# Fitting a minibinder to a greasy surface with charged edges

A surface that mixes oily and charged side chains poses an awkward problem: a binder has to cover the hydrocarbon without leaving polar groups cut off from both water and partners. This site, on a 3-hydroxyacyl-CoA dehydrogenase C-terminal domain-containing protein, set helices rich in leucine, valine and methionine beside aspartate, glutamate and arginine.

The target sequence: MKDVDGVISVQDIDLVMSEGLGMRYAFIGPMETIHLNAPEGLEDYLSRYREGMKRVLSSFGPVPEFSGEEAKSINQEMCDLIPSDQDHLSARRQRRDHLLMGLARLKK

The starting design, an 86-residue minibinder: GPSLPELFQLYSQRLAIEIFKYGLRGDEARLRRLLEEVVNEDLVASAILALARRNGRYGTTFAEIRRQPLDTIEGAIAVIERYARP

A model of the two together, with the target as the first chain:
Amino acid sequence: MKDVDGVISVQDIDLVMSEGLGMRYAFIGPMETIHLNAPEGLEDYLSRYREGMKRVLSSFGPVPEFSGEEAKSINQEMCDLIPSDQDHLSARRQRRDHLLMGLARLKK
Amino acid sequence: GPSLPELFQLYSQRLAIEIFKYGLRGDEARLRRLLEEVVNEDLVASAILALARRNGRYGTTFAEIRRQPLDTIEGAIAVIERYARP
């Protein structure tokens, strides 16, 4: 479903995770992240951010169909970045797996 | 329905995406409304890092951003705006 406040590109939404929030998830999960994000841990986080969390989570709309024009547009954006034929997908999966092997060595 | 830990993950991802989106577009009014109840310095810093990298500031680190005045709405908006541009 298209966001009435504007559209973020598929590349930018991935970048939010790959260069931002998601980088820590290679080492700590969402629960430790929350625990570390307040001076006195998880309980402190809840007391500080309870109302904000309720607002953000309440802003989710109905479940979309995951089809139609919006889905086709998102697919086209992804195909423009990474063509969906076997060769291109396999090359990107191999790149992903190579990076994951490097990350696994770091976490030993 | 989803557990509290699952909801924390959804909340965090949604918030980071919205900070990034409104920062990139210079939508200060929406940033301000979003931040009024959620001045989460680490999450804001993570979104700013993504903005910095999108705009070619590859040497910028999370620690450098985290030291900036993110504990007030005005401070967070100023830092977001700085990193939303090349």

Nothing was measured in a lab: the structures and the effect of each substitution were all computed. Each round changed the running best and was compared with it.

## Round 1: Lys21Tyr

With Lys21Tyr, predicted affinity stayed about where it was. In the binder's first helix, lysine had rested against target Ile8, whereas tyrosine lay against target Val4 and Val7. Binder Arg14 also lost its hydrogen bond to target Ser59. The changes may have balanced out, and lysine stayed.

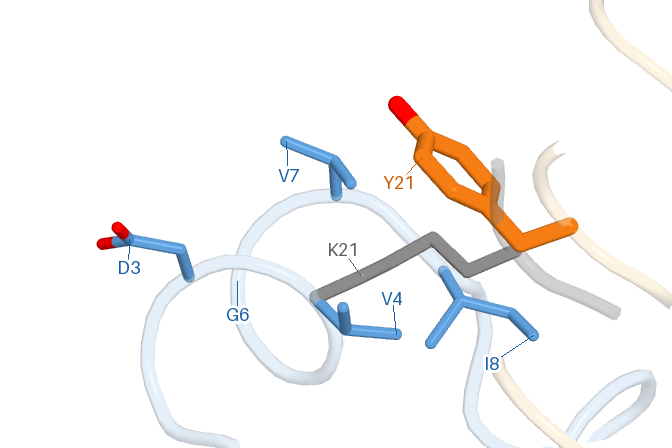
Lys21Tyr, with the old side chain in gray, the new one in orange, and target residues including Val4, Val7 and Ile8 in blue. Only one of the repeated predictions is pictured each time, with dashes for its possible hydrogen bonds; the text counts only contacts that most of the models share.

## Round 2: Asp42Leu

The Asp42Leu variant was predicted to be a far weaker binder. Aspartate, in the third helix, had sat against target Asn37. The variant could not be placed reliably on the target, so its contacts were unknown, but an oily side chain plausibly suited this polar spot poorly. Aspartate remained.

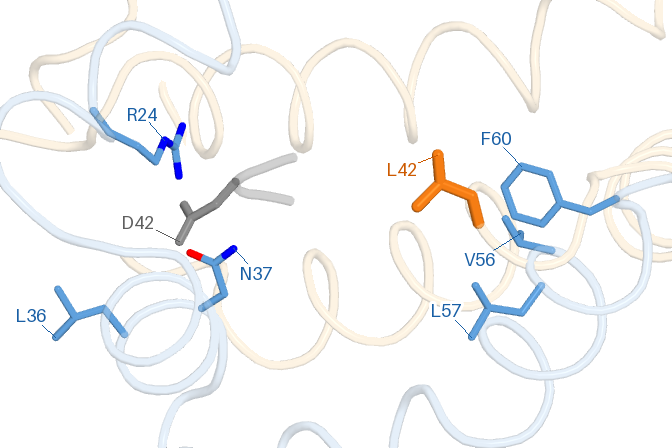
Asp42Leu, laid onto the earlier design's pose, with target residues including Arg24 and Asn37.

## Round 3: Leu24Lys

Leu24Lys left the binder's modelled grip much as it was. Leucine in the first helix had only grazed target Asp12, while lysine formed a salt bridge with it. Water competes for such charges, which may explain why the pairing added nothing. Leucine was kept.

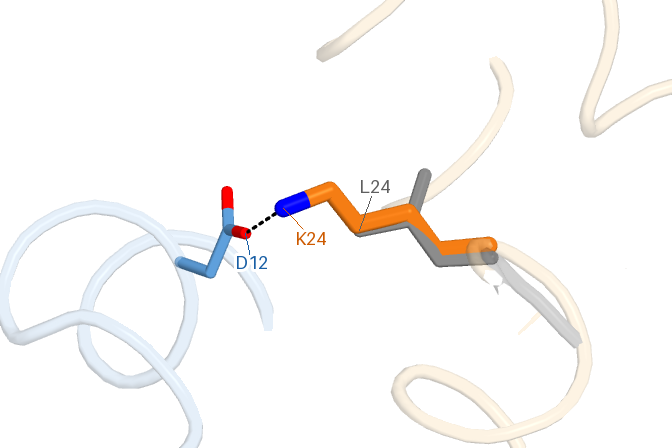
Leu24Lys beside target Asp12.

## Round 4: Phe62Asn

When Phe62Asn was made, computed binding stayed put. The ring, in the fourth helix, had only brushed target Arg24, and asparagine found no lasting partner. There was apparently little to lose, and the running best stood.

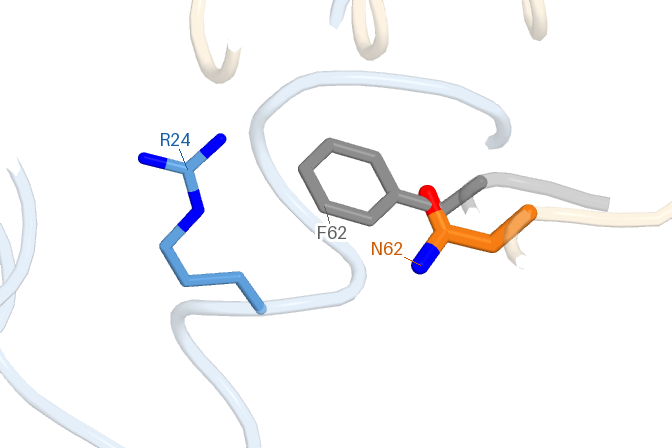
Phe62Asn with target Arg24.

## Round 5: Ala50Met

With Ala50Met, recognition of the target was predicted to deteriorate sharply. Alanine's methyl group, on the third helix, had nestled against target Leu15 and Val16. No trustworthy arrangement emerged for the variant, perhaps because methionine needed more room than the helices allowed. Alanine stayed.

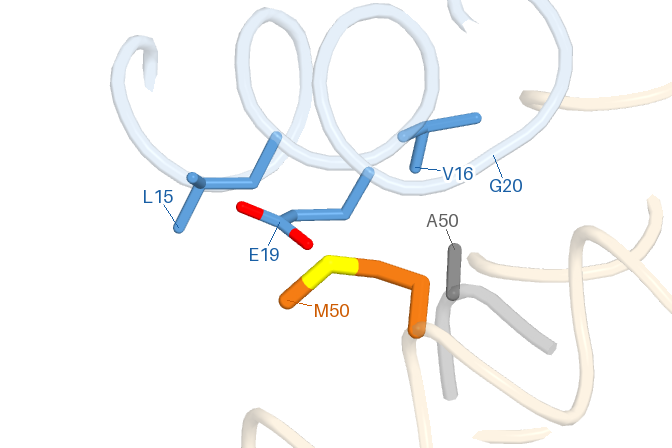
Ala50Met with target Leu15, Val16, Glu19 and Gly20.

## Round 6: Asn55Gln

Predicted affinity following Asn55Gln turned out essentially unchanged. Neither amide made a persistent contact with the target from this third-helix position, so the extra length probably had nothing to act on. Asparagine was retained.

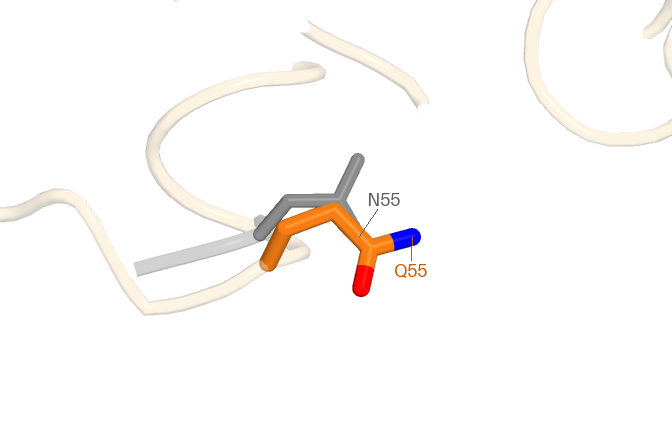
Asn55Gln, with no target residue near enough to draw.

## Round 7: Glu37Asp

With Glu37Asp, predicted affinity rose. Glutamate in this binder loop had leaned on target Arg55 and formed a salt bridge with it. Aspartate preserved the bridge and added a hydrogen bond to the backbone of target Gly52, while binder Asp42 gained a salt bridge to target Arg24. The shorter acid may have seated the loop more snugly. Asp37 joined the running best.

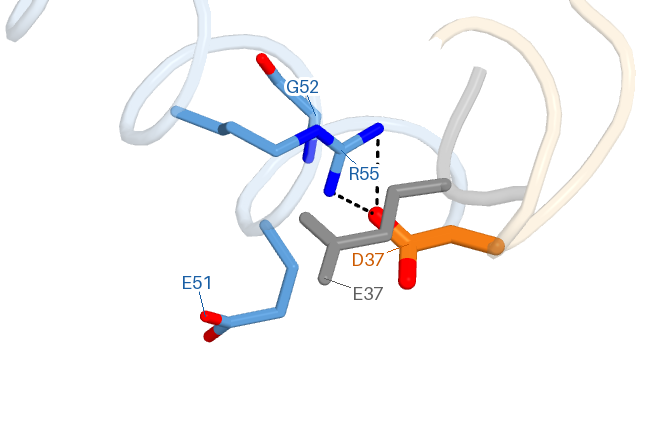
Glu37Asp with target Glu51, Gly52 and Arg55.

## Round 8: Asp42Gly

Built from the new running best, the Asp42Gly variant was the weaker binder in the prediction. Glycine gave up the salt bridge to target Arg24 and scarcely reached target Asn37. Together with the leucine result, this suggested that the spot needed aspartate's polar, charged end, and aspartate stayed.

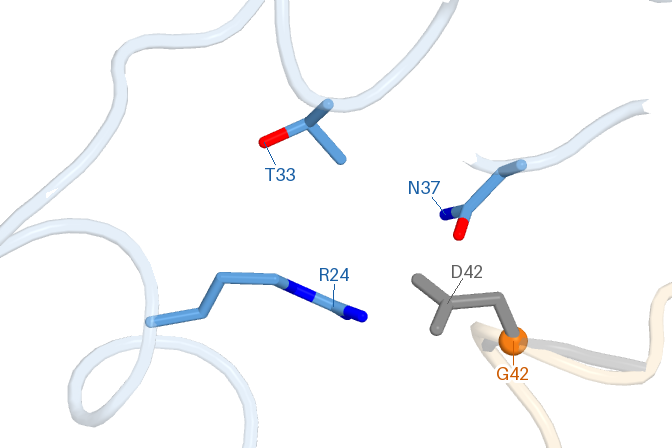
Asp42Gly with target Arg24, Thr33 and Asn37.

## Round 9: Phe8Tyr

Phe8Tyr tightened the binder's modelled grip. Phenylalanine in the first helix had lain among target Met31, Ile34, Leu42, Leu46 and Met53. Tyrosine kept target Ile34 but otherwise shifted to Thr33 and Tyr45, while binder Leu4 and Pro5 picked up target Ile34 and Pro30, respectively.

No hydrogen bond appeared for the hydroxyl. It may instead have favored a more polar resting place for the ring, reseating this end of the helix. Tyr8 was carried forward.

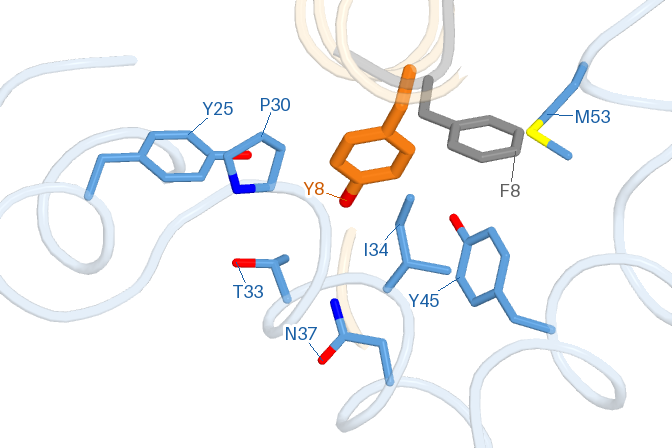
Phe8Tyr among target residues including Thr33, Ile34, Tyr45 and Met53.

## Round 10: Phe62Tyr

When Phe62Tyr was made, computed binding went up. Like phenylalanine, tyrosine only skimmed target Arg24, and its added touch on target Asn37 was too light to explain the gain. The effect may have been indirect: binder Tyr8 and Gln9 gained contact with target Pro30, and the salt bridge from binder Asp42 to target Arg24 showed up again. Tyr62 entered the running best.

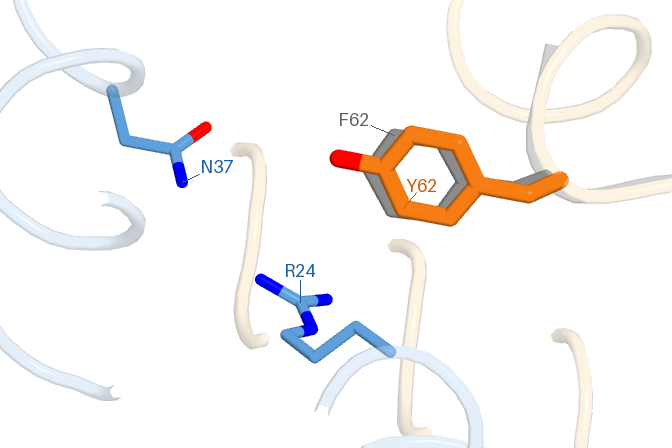
Phe62Tyr with target Arg24 and Asn37.

## Round 11: Tyr8Phe

With Tyr8Phe, recognition was predicted to deteriorate greatly. The ring left target Pro30, Thr33 and Tyr45 for its former oily neighbors, and binder Leu4 and Pro5 lost contacts. This reversal supported the idea that the hydroxyl influenced how the whole helix end sat. Tyrosine was kept.

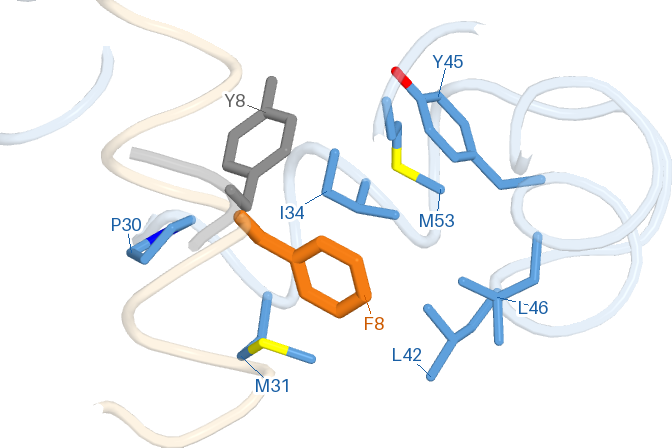
Tyr8Phe among target residues including Pro30, Met31, Ile34 and Tyr45.

## Round 12: Leu49Lys

Expected affinity following Leu49Lys turned out about the same. Leucine in the third helix had covered target Glu19 and Gly20. Lysine still met the glycine, and it formed both a salt bridge with the glutamate and a hydrogen bond to its backbone. The cost of shedding water may have cancelled the benefit. Leucine remained.

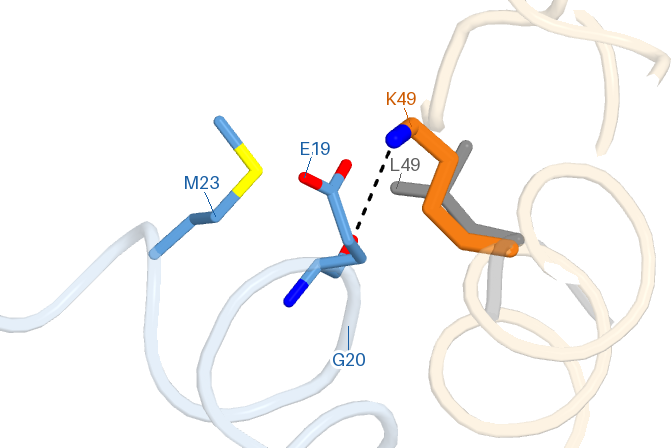
Leu49Lys with target Glu19, Gly20 and Met23.

## Round 13: Phe20Lys

With Phe20Lys, predicted affinity fell steeply. The first-helix ring had spread across target Ile8, Asp12, Leu15 and Val16. Lysine lost target Leu15 but gained a salt bridge to Asp12 and a hydrogen bond to its backbone. Those bonds apparently could not repay replacing a broad ring with a charge on a mostly oily patch, so phenylalanine stayed.

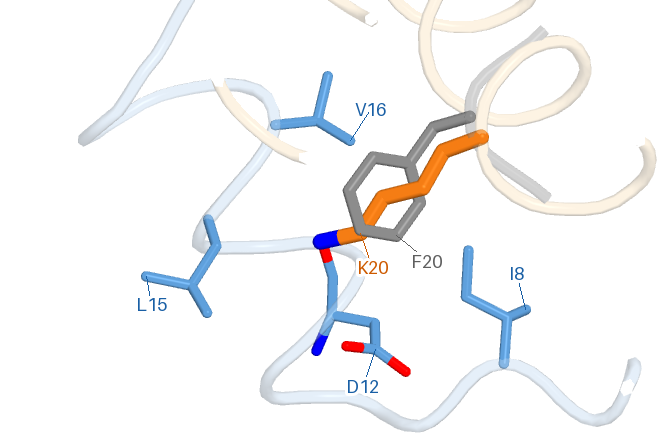
Phe20Lys with target Ile8, Asp12, Leu15 and Val16.

## Round 14: Ala50Tyr

The Ala50Tyr variant was modelled as a much weaker binder. Tyrosine reached beyond alanine's partners, target Leu15 and Val16, to touch Glu19 and hydrogen-bond with Asp12. However, binder Ile17 lost target Val16, and binder Phe20 lost target Leu15. As with methionine, bulk probably disrupted a close fit. Alanine was retained.

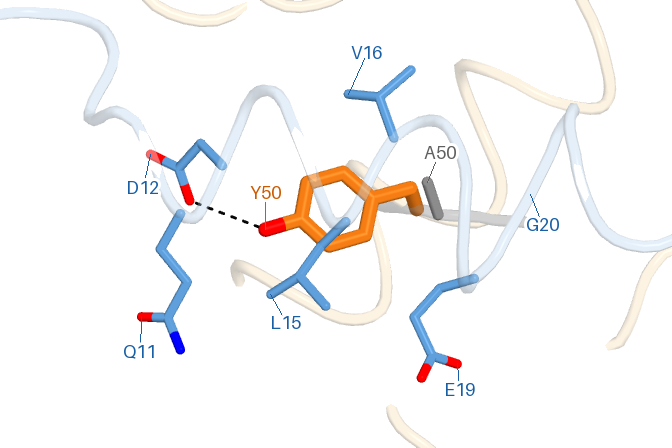
Ala50Tyr among target residues including Asp12, Leu15, Val16 and Glu19.

## Round 15: Leu43Ile

Leu43Ile kept the predicted grip roughly as it was. Leucine in the third helix had pressed on target Leu21, whereas isoleucine only grazed target Tyr45. Binder Gln9 also lost its hydrogen bond to target Tyr25. The contacts did not explain why these losses were tolerated, and the running best stood.

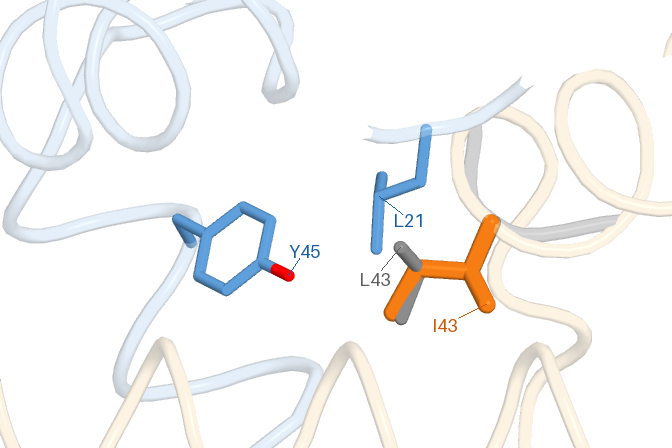
Leu43Ile with target Leu21 and Tyr45.

## Round 16: Gln13Arg

When Gln13Arg was made, computed binding held steady. Both side chains lay against target Met17 from the first helix, so their hydrocarbon stems may have mattered more than their different tips. Glutamine was kept.

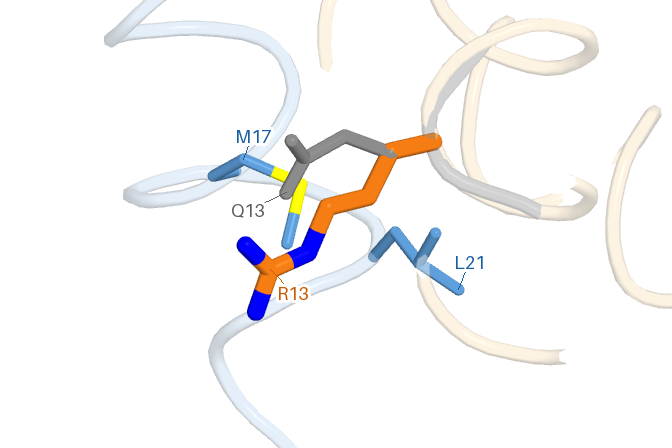
Gln13Arg with target Met17 and Leu21.

## Round 17: Leu24Gln

With Leu24Gln, recognition was expected to continue largely unaltered. Leucine's faint touch on target Asp12 disappeared, and glutamine had no regular partner. With lysine also neutral here, the position seemed peripheral. Leucine stayed.

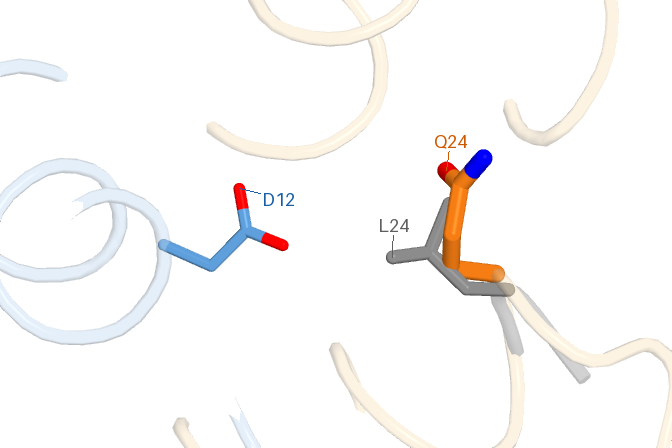
Leu24Gln with target Asp12.

## Round 18: Ser46Phe

Predicted affinity following Ser46Phe turned out lower. Serine in the third helix had touched target Leu21 and hydrogen-bonded to target Arg24. Phenylalanine lay across both and reached target Gly20, but forfeited that bond, while binder Gln9 lost its own to target Tyr25. Lost bonding, added bulk or both could have been responsible. Serine remained.

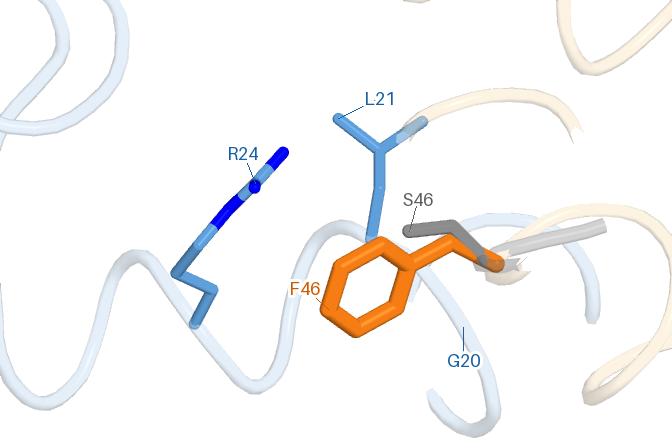
Ser46Phe with target Gly20, Leu21 and Arg24.

## Round 19: Val39Met

With Val39Met, modelled affinity stayed about level. Valine's backbone had hydrogen-bonded to target Tyr49, which methionine hardly touched. In the same binder loop, the backbone of Asp37 gained a bond to target Arg55, possibly compensating. Valine was kept.

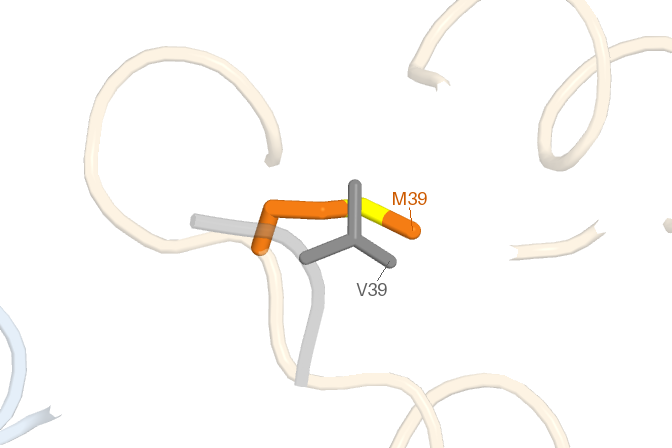
Val39Met, with no target residue close enough to show.

## What this target wants from a binder

The overall best design carried Phe8Tyr + Glu37Asp + Phe62Tyr and was predicted to bind far better than the start, with a confidently modelled interface.

Its sequence: GPSLPELYQLYSQRLAIEIFKYGLRGDEARLRRLLEDVVNEDLVASAILALARRNGRYGTTYAEIRRQPLDTIEGAIAVIERYARP

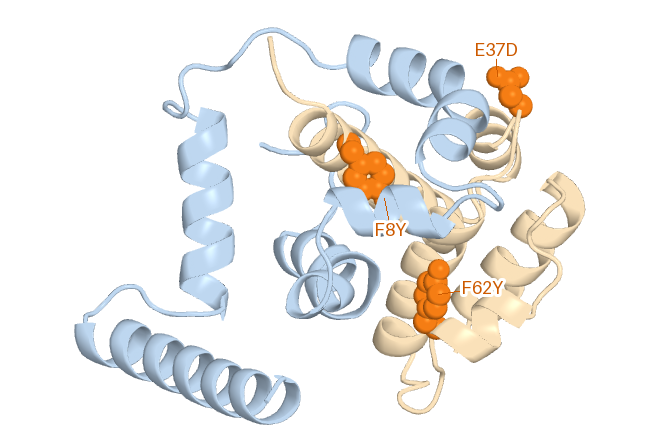
The final complex, with the target in pale blue, the binder in pale orange, and side chains that differ from the start as orange spheres.

The predictions favored aromatic anchors on the binder's first helix: Tyr8 against target Pro30, Thr33, Ile34 and Tyr45, and Phe20 over target Ile8, Leu15 and Val16. On the third helix they favored small residues, with Ala50 against target Leu15 and Val16, and Ser46 bonded to target Arg24.

At the polar edges, they preferred short acids: binder Asp37 facing target Arg55, and binder Asp42 facing target Arg24 and Asn37. Tyrosine was also favored at binder position 62, though for no clear direct reason.

The predictions argued against bulk at binder positions 46 and 50, lysine at 20, and removing the acid at 42 or the hydroxyl at 8. New salt bridges from lysine at 24 or 49 brought no predicted gain. An added contact was a poor guide by itself, and had to be weighed against what the neighboring residues lost.